Nanobody substitutions against Schistosoma threonine-tRNA ligase

An aspartate on an exposed strand, with both its backbone and its charged side chain within a binder's reach, marked this site on Schistosoma threonine-tRNA ligase. The target sequence may represent just one domain of the enzyme. All structures and binding effects here were model predictions, and experiments might show something different.

Target sequence: ASNHQCGLAVALNEKSLPPPPEFIKHREELWNKLKREYDGFVASQPRSPVQITLPDGTIVDGKAWETTPMEVAKNISKTLAEHAVIAKVNGELWDLLRPFEKNSSLEIYNFDHKDGRLFSV

Starting nanobody: QVQLVESGGGLVQPGGSLRLSCAASGSSFSFGTMGWYRQAPGEQRESVASMSFNGTTNYADSVKGRFTISRDNAKNTVALQMNSLKPEDTAVYYCHARRSLGRLRFHYWGQGTQVTVSS

The two are predicted to dock like this:
Amino acid sequence: ASNHQCGLAVALNEKSLPPPPEFIKHREELWNKLKREYDGFVASQPRSPVQITLPDGTIVDGKAWETTPMEVAKNISKTLAEHAVIAKVNGELWDLLRPFEKNSSLEIYNFDHKDGRLFSV
Amino acid sequence: QVQLVESGGGLVQPGGSLRLSCAASGSSFSFGTMGWYRQAPGEQRESVASMSFNGTTNYADSVKGRFTISRDNAKNTVALQMNSLKPEDTAVYYCHARRSLGRLRFHYWGQGTQVTVSS
Repeated sequence: ASNHQCGLAVALNEKSLPPPPEFIKHREELWNKLKREYDGFVASQPRSPVQITLPDGTIVDGKAWETTPMEVAKNISKTLAEHAVIAKVNGELWDLLRPFEKNSSLEIYNFDHKDGRLFSV
Repeated sequence: QVQLVESGGGLVQPGGSLRLSCAASGSSFSFGTMGWYRQAPGEQRESVASMSFNGTTNYADSVKGRFTISRDNAKNTVALQMNSLKPEDTAVYYCHARRSLGRLRFHYWGQGTQVTVSS
């Protein structure tokens, strides 16, 4: 059957394609649920003032549950933001899109060394 | 990698004068506010004087009429002329610069320079 303007045949073939394995669909559904719950929790938190300390001693005034390491990186330089892979917040590994919760130290690492080391910029 | 470097601190007798200077390096941008803070042992750091890019000044009440802040926007420098110094002016003086960038506010601090007013 023609695939193009006999879209019924193409649609039936795509409809008959095996669905993703059930454990993959279940994991996606669970992830989406947990993400919605986390986003709701974050949205409900007060946006209290926080101070973010950078390695050179620079202090950034931000808001708890709002300001993220990625936002700080973007305001330092486009290059840092484009190459950043992970942060450390108060010494703990921290996702770049996860907002600060309290006064924190921040290191931002990019992975641009050929030896594979992470380092702050 | 902004660096603020202070100079001009030292020991001076009461009634004397000192001039503090601070130069900012490593910046391709101008600061909205530059100024001076001080901290005596056991005290909180307090604002002494500040000047906006447009020339608006603010002084702590305890230093008005005795201290004069000035700034050279082209050189990214700020200075504090301190006259009629008193023992209570003894403190570490810190250069401060502030930049607002989007909704974030960045504060840069120098390492501090000691000012001691003693006979």

Residues were numbered sequentially along each chain, without an antibody numbering scheme. The starting nanobody met the target through CDR3. Its Arg105 and His107 paired backbones with the target strand at Asp61 and Ile59, and their side chains both reached Asp61. Binder Leu104 and Phe106 lay between that strand and the target helix bearing Glu71, Val72, Asn75 and Ile76. Around them, binder Arg103 formed salt bridges with target Glu66 and Glu71, while binder Leu101 and Tyr108 rested on target Asn75 and Thr58, respectively.

Trial 1. Due to L101M/R105F, the predicted interaction was severely undermined. Binder Leu101 had rested on target Asn75, and binder Arg105 had held target Asp61 through backbone pairing, packing and a salt bridge. The variant could not be placed reliably. A bulky, uncharged ring may have suited the aspartate poorly, but its effect could not be separated from that of the methionine. The starting design remained the running best.

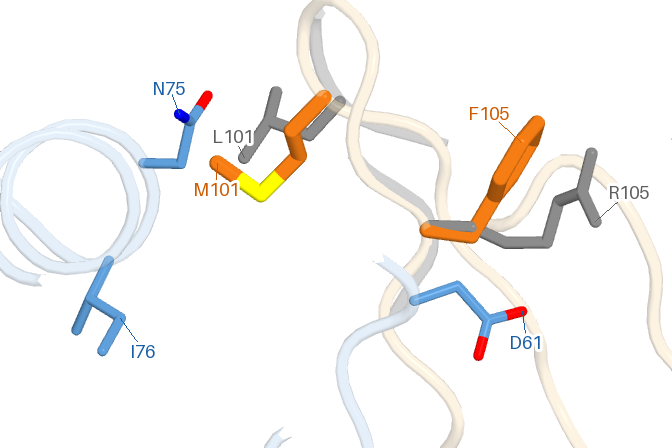
L101M/R105F is shown near target Asp61, Asn75 and Ile76, with old side chains gray, new ones orange and target residues blue. Dashes in these pictures mark polar contacts in a single prediction; the text goes by what most predictions agree on, which may be fewer bonds.

Trial 2. The F53S/H107N variant's predicted grip on the target was tighter than before. Binder position 53, in CDR2, had no lasting contact with either side chain. Binder Asn107 kept the histidine's backbone pairing and packing with target Ile59 and its hydrogen bond to target Asp61, and added hydrogen bonding to the Ile59 backbone. The short amide plausibly fitted the strand edge better, although neither substitution was tested alone. Both were carried forward.

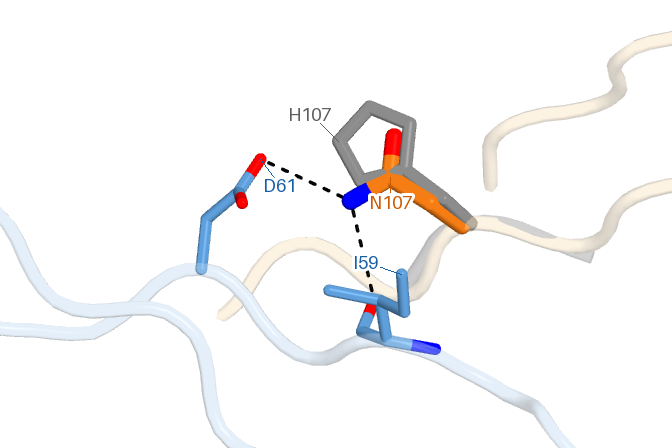
H107N is shown beside target Ile59 and Asp61.

Trial 3. The G102D/Y108F variant probably bound about as well as the running best, according to the prediction. Binder position 102 only grazed target Asn75, whether glycine or aspartate. Binder Phe108 lay against target Thr58 as the tyrosine had, suggesting that the hydroxyl added little. Neither substitution was kept.

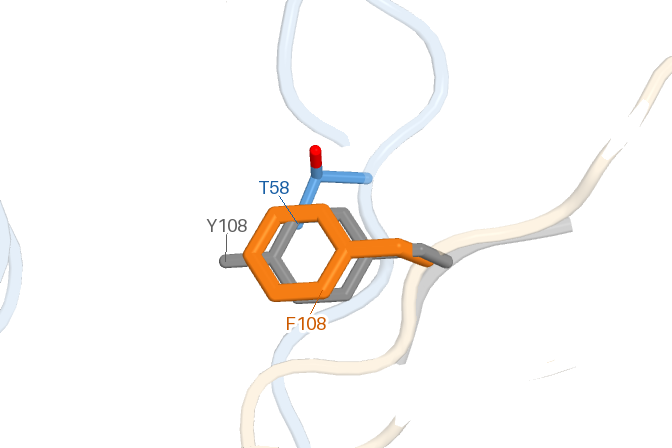
Y108F is shown beside target Thr58.

Trial 4. With L104F/N107M, the modelled interaction was greatly weakened. Binder Leu104 had nestled among target Val60, Glu71, Val72 and Asn75, while binder Asn107 had hydrogen-bonded to the strand. No dependable bound arrangement emerged for the variant. The rigid ring may have fitted the leucine's space badly, and methionine lacked the amide's hydrogen-bonding groups, so either could have contributed. The pair was dropped.

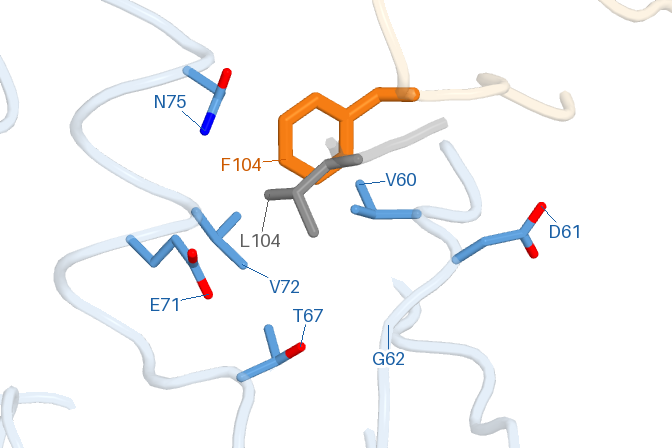
L104F is shown among target Val60, Thr67, Glu71, Val72 and Asn75.

Trial 5. The T56S variant's computed grip was about as tight as before. Neither threonine nor serine at this binder CDR2 position made sustained contact with the target, consistent with the loss of a methyl group mattering little. The running best kept Thr56.

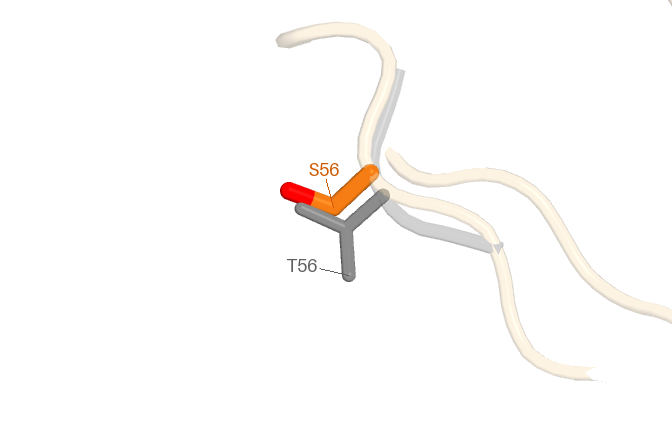
T56S is shown with no target residue close enough to draw.

Trial 6. The F29K/G32D variant was predicted to bind far better. Both binder positions lay in CDR1, and neither engaged the target steadily before or after. Elsewhere, binder Leu104 lost its packing against target Asn75. These contacts did not explain the gain, and neither substitution could be credited alone. Both joined F53S/H107N in the running best.

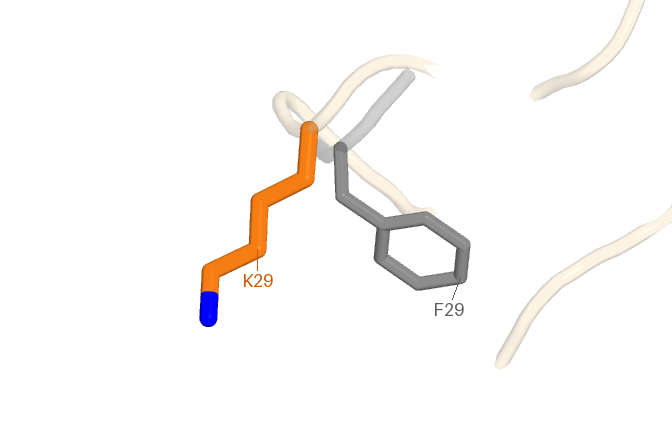
F29K is shown with no target residue within drawing range.

Trial 7. T33E left the predicted interaction essentially undisturbed. This binder CDR1 position had no persistent target contact as threonine or as glutamate, so the added negative charge apparently found no partner across the interface. The substitution was not retained.

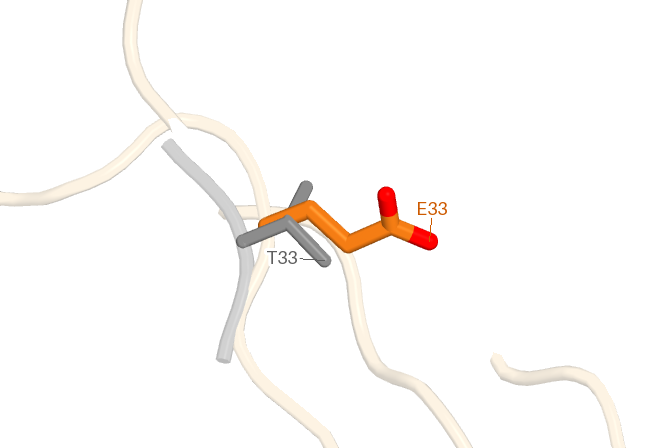
T33E is shown without target residues, none being near enough.

Trial 8. The L104P/N107D variant's modelled grip was far looser than before. In the running best, binder Leu104 sat against target Val60, Thr67, Glu71 and Val72, and binder Asn107 bonded to target Ile59 and Asp61. The variant's position on the target was uncertain. Proline could have distorted the loop and reduced its packing, while aspartate would have brought a like charge toward Asp61. Both were discarded.

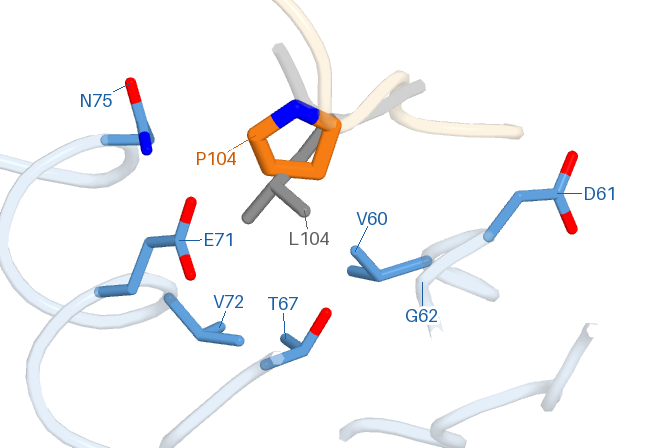
L104P is shown laid onto the earlier design's pose, near target Val60, Thr67, Glu71 and Val72.

Trial 9. The N107I variant probably bound worse, by the prediction. Binder Ile107 preserved the backbone pairing and packing with target Ile59 but lost the amide's hydrogen bonds to the Ile59 backbone and to target Asp61. Binder Phe106 also ceased to rest on target Thr58. This single substitution suggested that polar bonding at position 107 offered something that hydrophobic packing could not replace. Asn107 stayed.

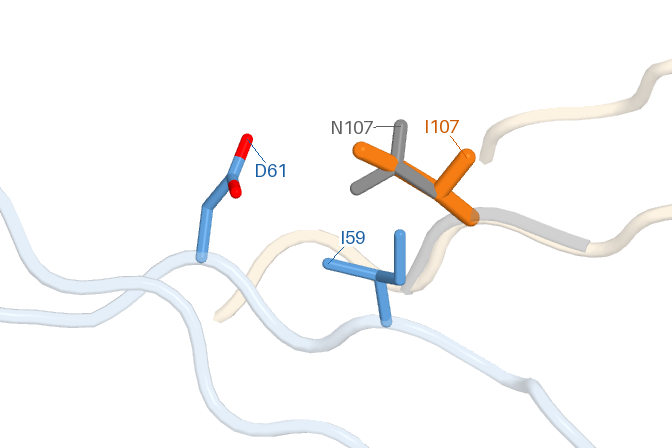
N107I is shown next to target Ile59 and Asp61.

Trial 10. Due to R105A, the predicted interaction was reinforced. Binder Ala105 kept the backbone hydrogen bond to target Asp61 while giving up the arginine's packing and salt bridge. Binder Arg98, also in CDR3, then formed a salt bridge with Asp61 instead. The small side chain may have made room for a better-placed arginine, and the result argued against blaming trial 1 simply on the lost charge. R105A was carried forward.

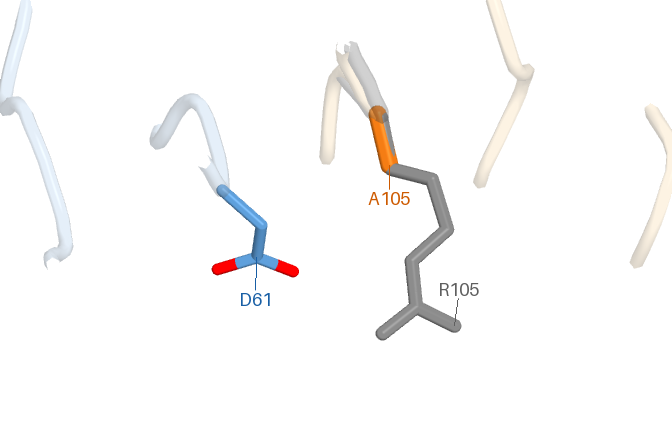
R105A is shown beside target Asp61.

Trial 11. The L101D/F106V variant's computed grip was much looser than before. Binder Asp101 replaced the leucine's packing against target Asn75 with a hydrogen bond. Binder Phe106 had spanned target Thr58, Val60, Asn75 and Ile76, whereas valine reached only Val60. Losing that bridge from strand to helix was a likely cause, though the change at 101 may have shared the cost. Neither was kept.

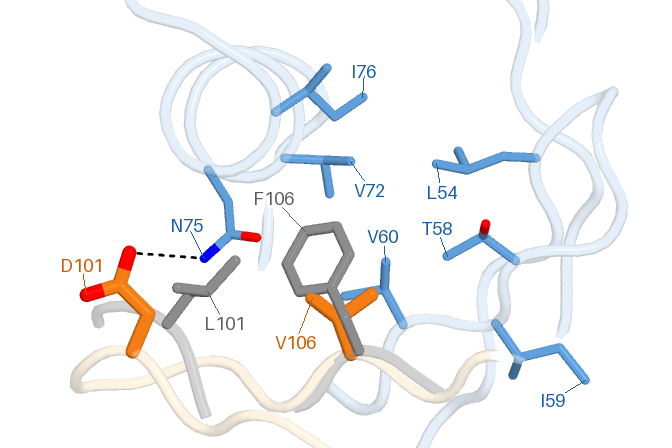
L101D/F106V is shown with target Thr58, Val60, Asn75 and Ile76.

Trial 12. The L104K/F106W variant was expected to bind far worse. Binder Leu104 and Phe106 had together covered the nonpolar patch around target Val60, Val72 and Ile76, and the variant yielded no trustworthy complex. Lysine may have put a charge on that patch, and tryptophan may have been too large for the phenylalanine's place. The running best was unchanged.

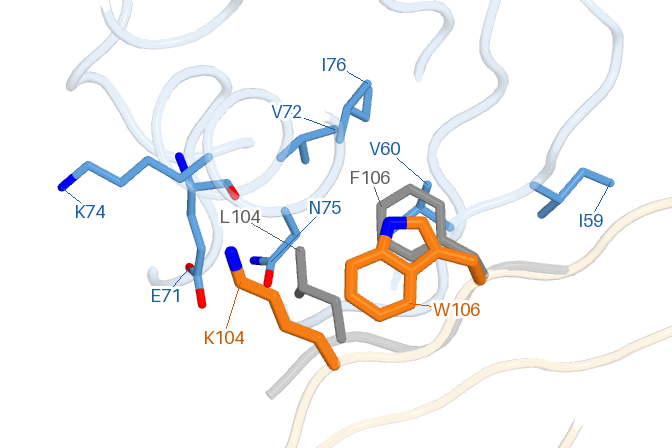
L104K/F106W is shown superimposed on the earlier design's pose, near target Val60, Glu71, Val72, Asn75 and Ile76.

Trial 13. With F106L/N107Y, the computed interaction was badly undermined. Binder Phe106 had linked the target's strand and helix, and binder Asn107 had bonded to target Ile59 and Asp61. The variant had no well-defined placement from which to read new contacts. Leucine perhaps lacked the ring's reach, and tyrosine was probably too long to reproduce the amide's bonds. Both were set aside.

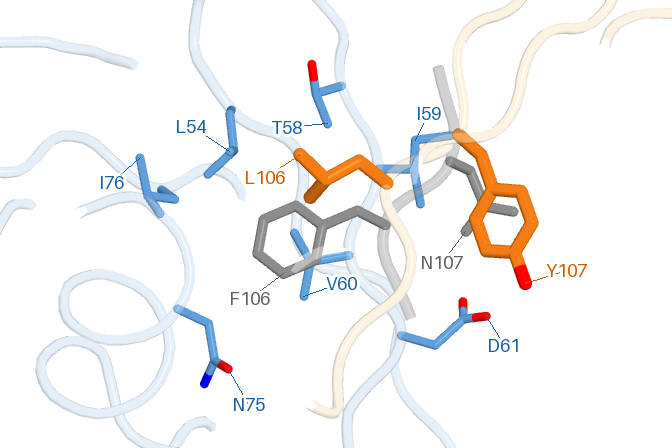
F106L/N107Y is shown along target Thr58 to Asp61, with Asn75 and Ile76.

Trial 14. The L104D variant's predicted grip was far looser than before. Binder Leu104 had fitted against target Val60, Thr67, Glu71 and Val72, and changing it alone left no reliable binding arrangement. Aspartate would have put a negative charge next to the valines and the acidic Glu71, a likely mismatch with both. Leu104 was retained.

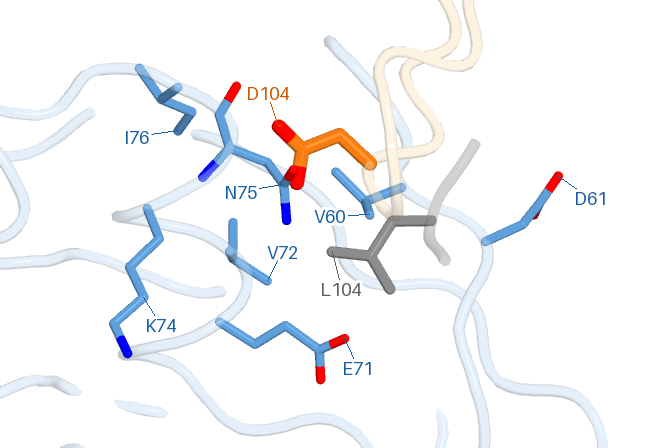
L104D is shown overlaid on the earlier design's pose, near target Val60, Glu71, Val72 and Asn75.

Trial 15. The R98I/L101V variant probably bound far worse, as modelled. Binder Ile98 lost the arginine's salt bridge to target Asp61 and found no stable contact in its place. Binder Val101 still touched target Asn75, and binder Leu104 regained packing there. The missing salt bridge seemed the likelier cause, although R98I was not isolated. The pair was not adopted.

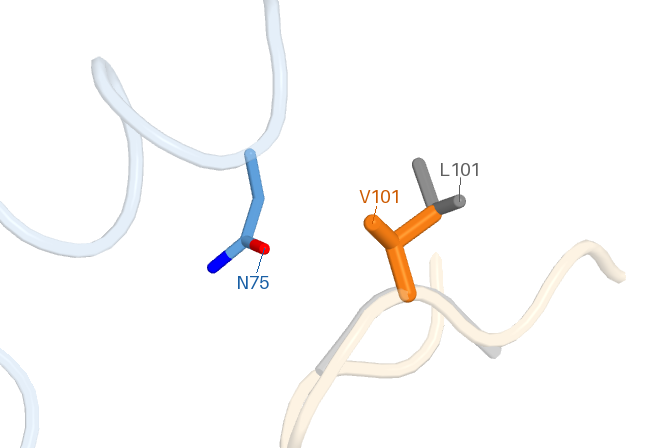
L101V is shown beside target Asn75.

Trial 16. Due to R98K/Y108V, the predicted interaction was sharply weakened. Despite its positive charge, binder Lys98 did not maintain the salt bridge to target Asp61. Binder Val108 only brushed target Thr58, where the tyrosine had packed, and binder Leu104 again picked up target Asn75. Arginine's reach and forked end, the ring at 108, or both may have mattered. Neither substitution was kept.

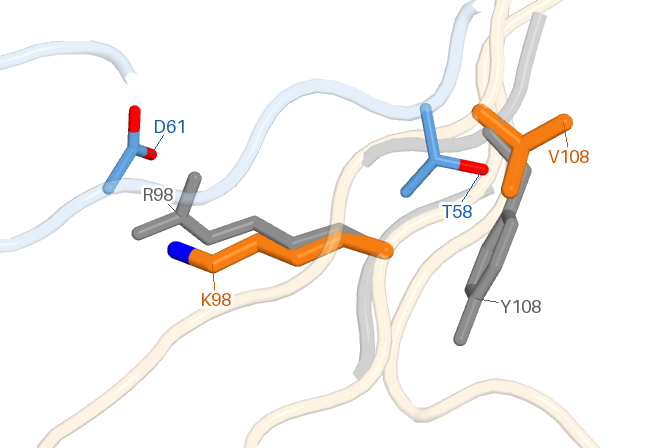
R98K/Y108V is shown with target Thr58 and Asp61.

Trial 17. The R98I/R103L variant's modelled grip was much looser than before. Binder Arg98 had paired with target Asp61, and binder Arg103 with target Glu66 and Glu71, also lying against Glu66. The variant could not be positioned with confidence. Hydrophobic replacements presumably left these acidic residues without partners, though the share of each was unknown. Both arginines stayed.

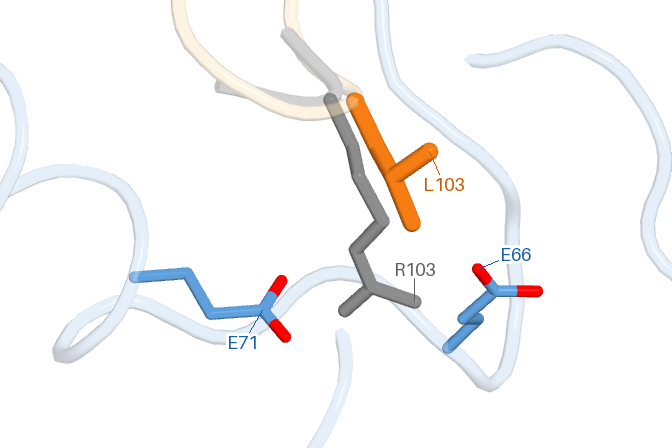
R103L is shown near target Glu66 and Glu71.

Trial 18. The L101K/F106Y variant was predicted to bind far worse. Binder Lys101 kept the packing against target Asn75 and added hydrogen bonds to it. Binder Tyr106 kept the phenylalanine's contacts and gained a hydrogen bond to the backbone of target Val72. The contacts therefore did not explain the loss, although stripping water from the new polar groups may have cost more than their bonds returned. Both were dropped.

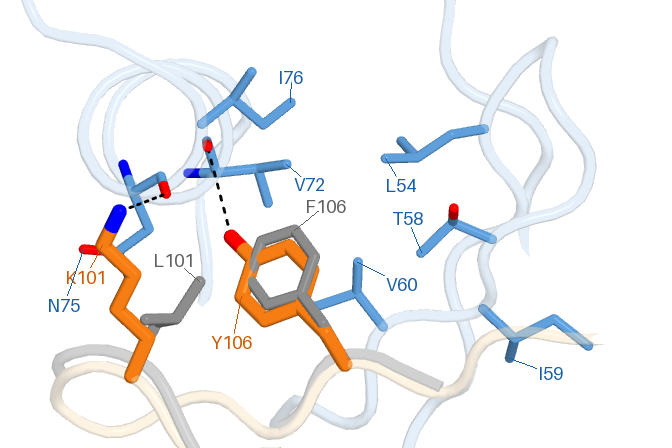
L101K/F106Y is shown with target Thr58, Val60, Val72, Asn75 and Ile76.

The overall best was the design from trial 10, carrying F29K/G32D/F53S/R105A/H107N. It was predicted to bind far better than the starting nanobody, and its interface was modelled with confidence.

Final nanobody: QVQLVESGGGLVQPGGSLRLSCAASGSSKSFDTMGWYRQAPGEQRESVASMSSNGTTNYADSVKGRFTISRDNAKNTVALQMNSLKPEDTAVYYCHARRSLGRLAFNYWGQGTQVTVSS

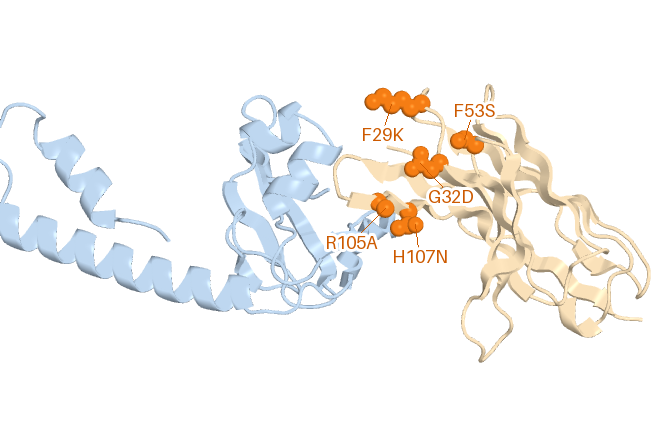
The whole final complex is shown with the target pale blue, the binder pale orange and the side chains that differ from the start as orange spheres.

Overall, the predictions favored a CDR3 that paired its backbone with the target strand through binder positions 105 and 107 and covered the neighboring nonpolar patch with Leu104 and Phe106. They preferred a small side chain, alanine, at 105 and a short neutral amide, asparagine, at 107. Binder Arg98 matched target Asp61, and binder Arg103 matched target Glu66 and Glu71. At the edges, binder Leu101 supplied packing, and either tyrosine or phenylalanine appeared to serve at 108. The charged CDR1 pair Lys29 and Asp32 was also favored, for reasons the contacts did not reveal.

The clearest things to avoid, from single substitutions, were an acid at binder position 104 and a nonpolar replacement for Asn107. Every variant that altered binder Arg98, Leu101, Arg103 or Phe106 also fared far worse in the predictions, even when it gained hydrogen bonds, but those positions were changed only in paired substitutions, so their individual requirements remained less certain.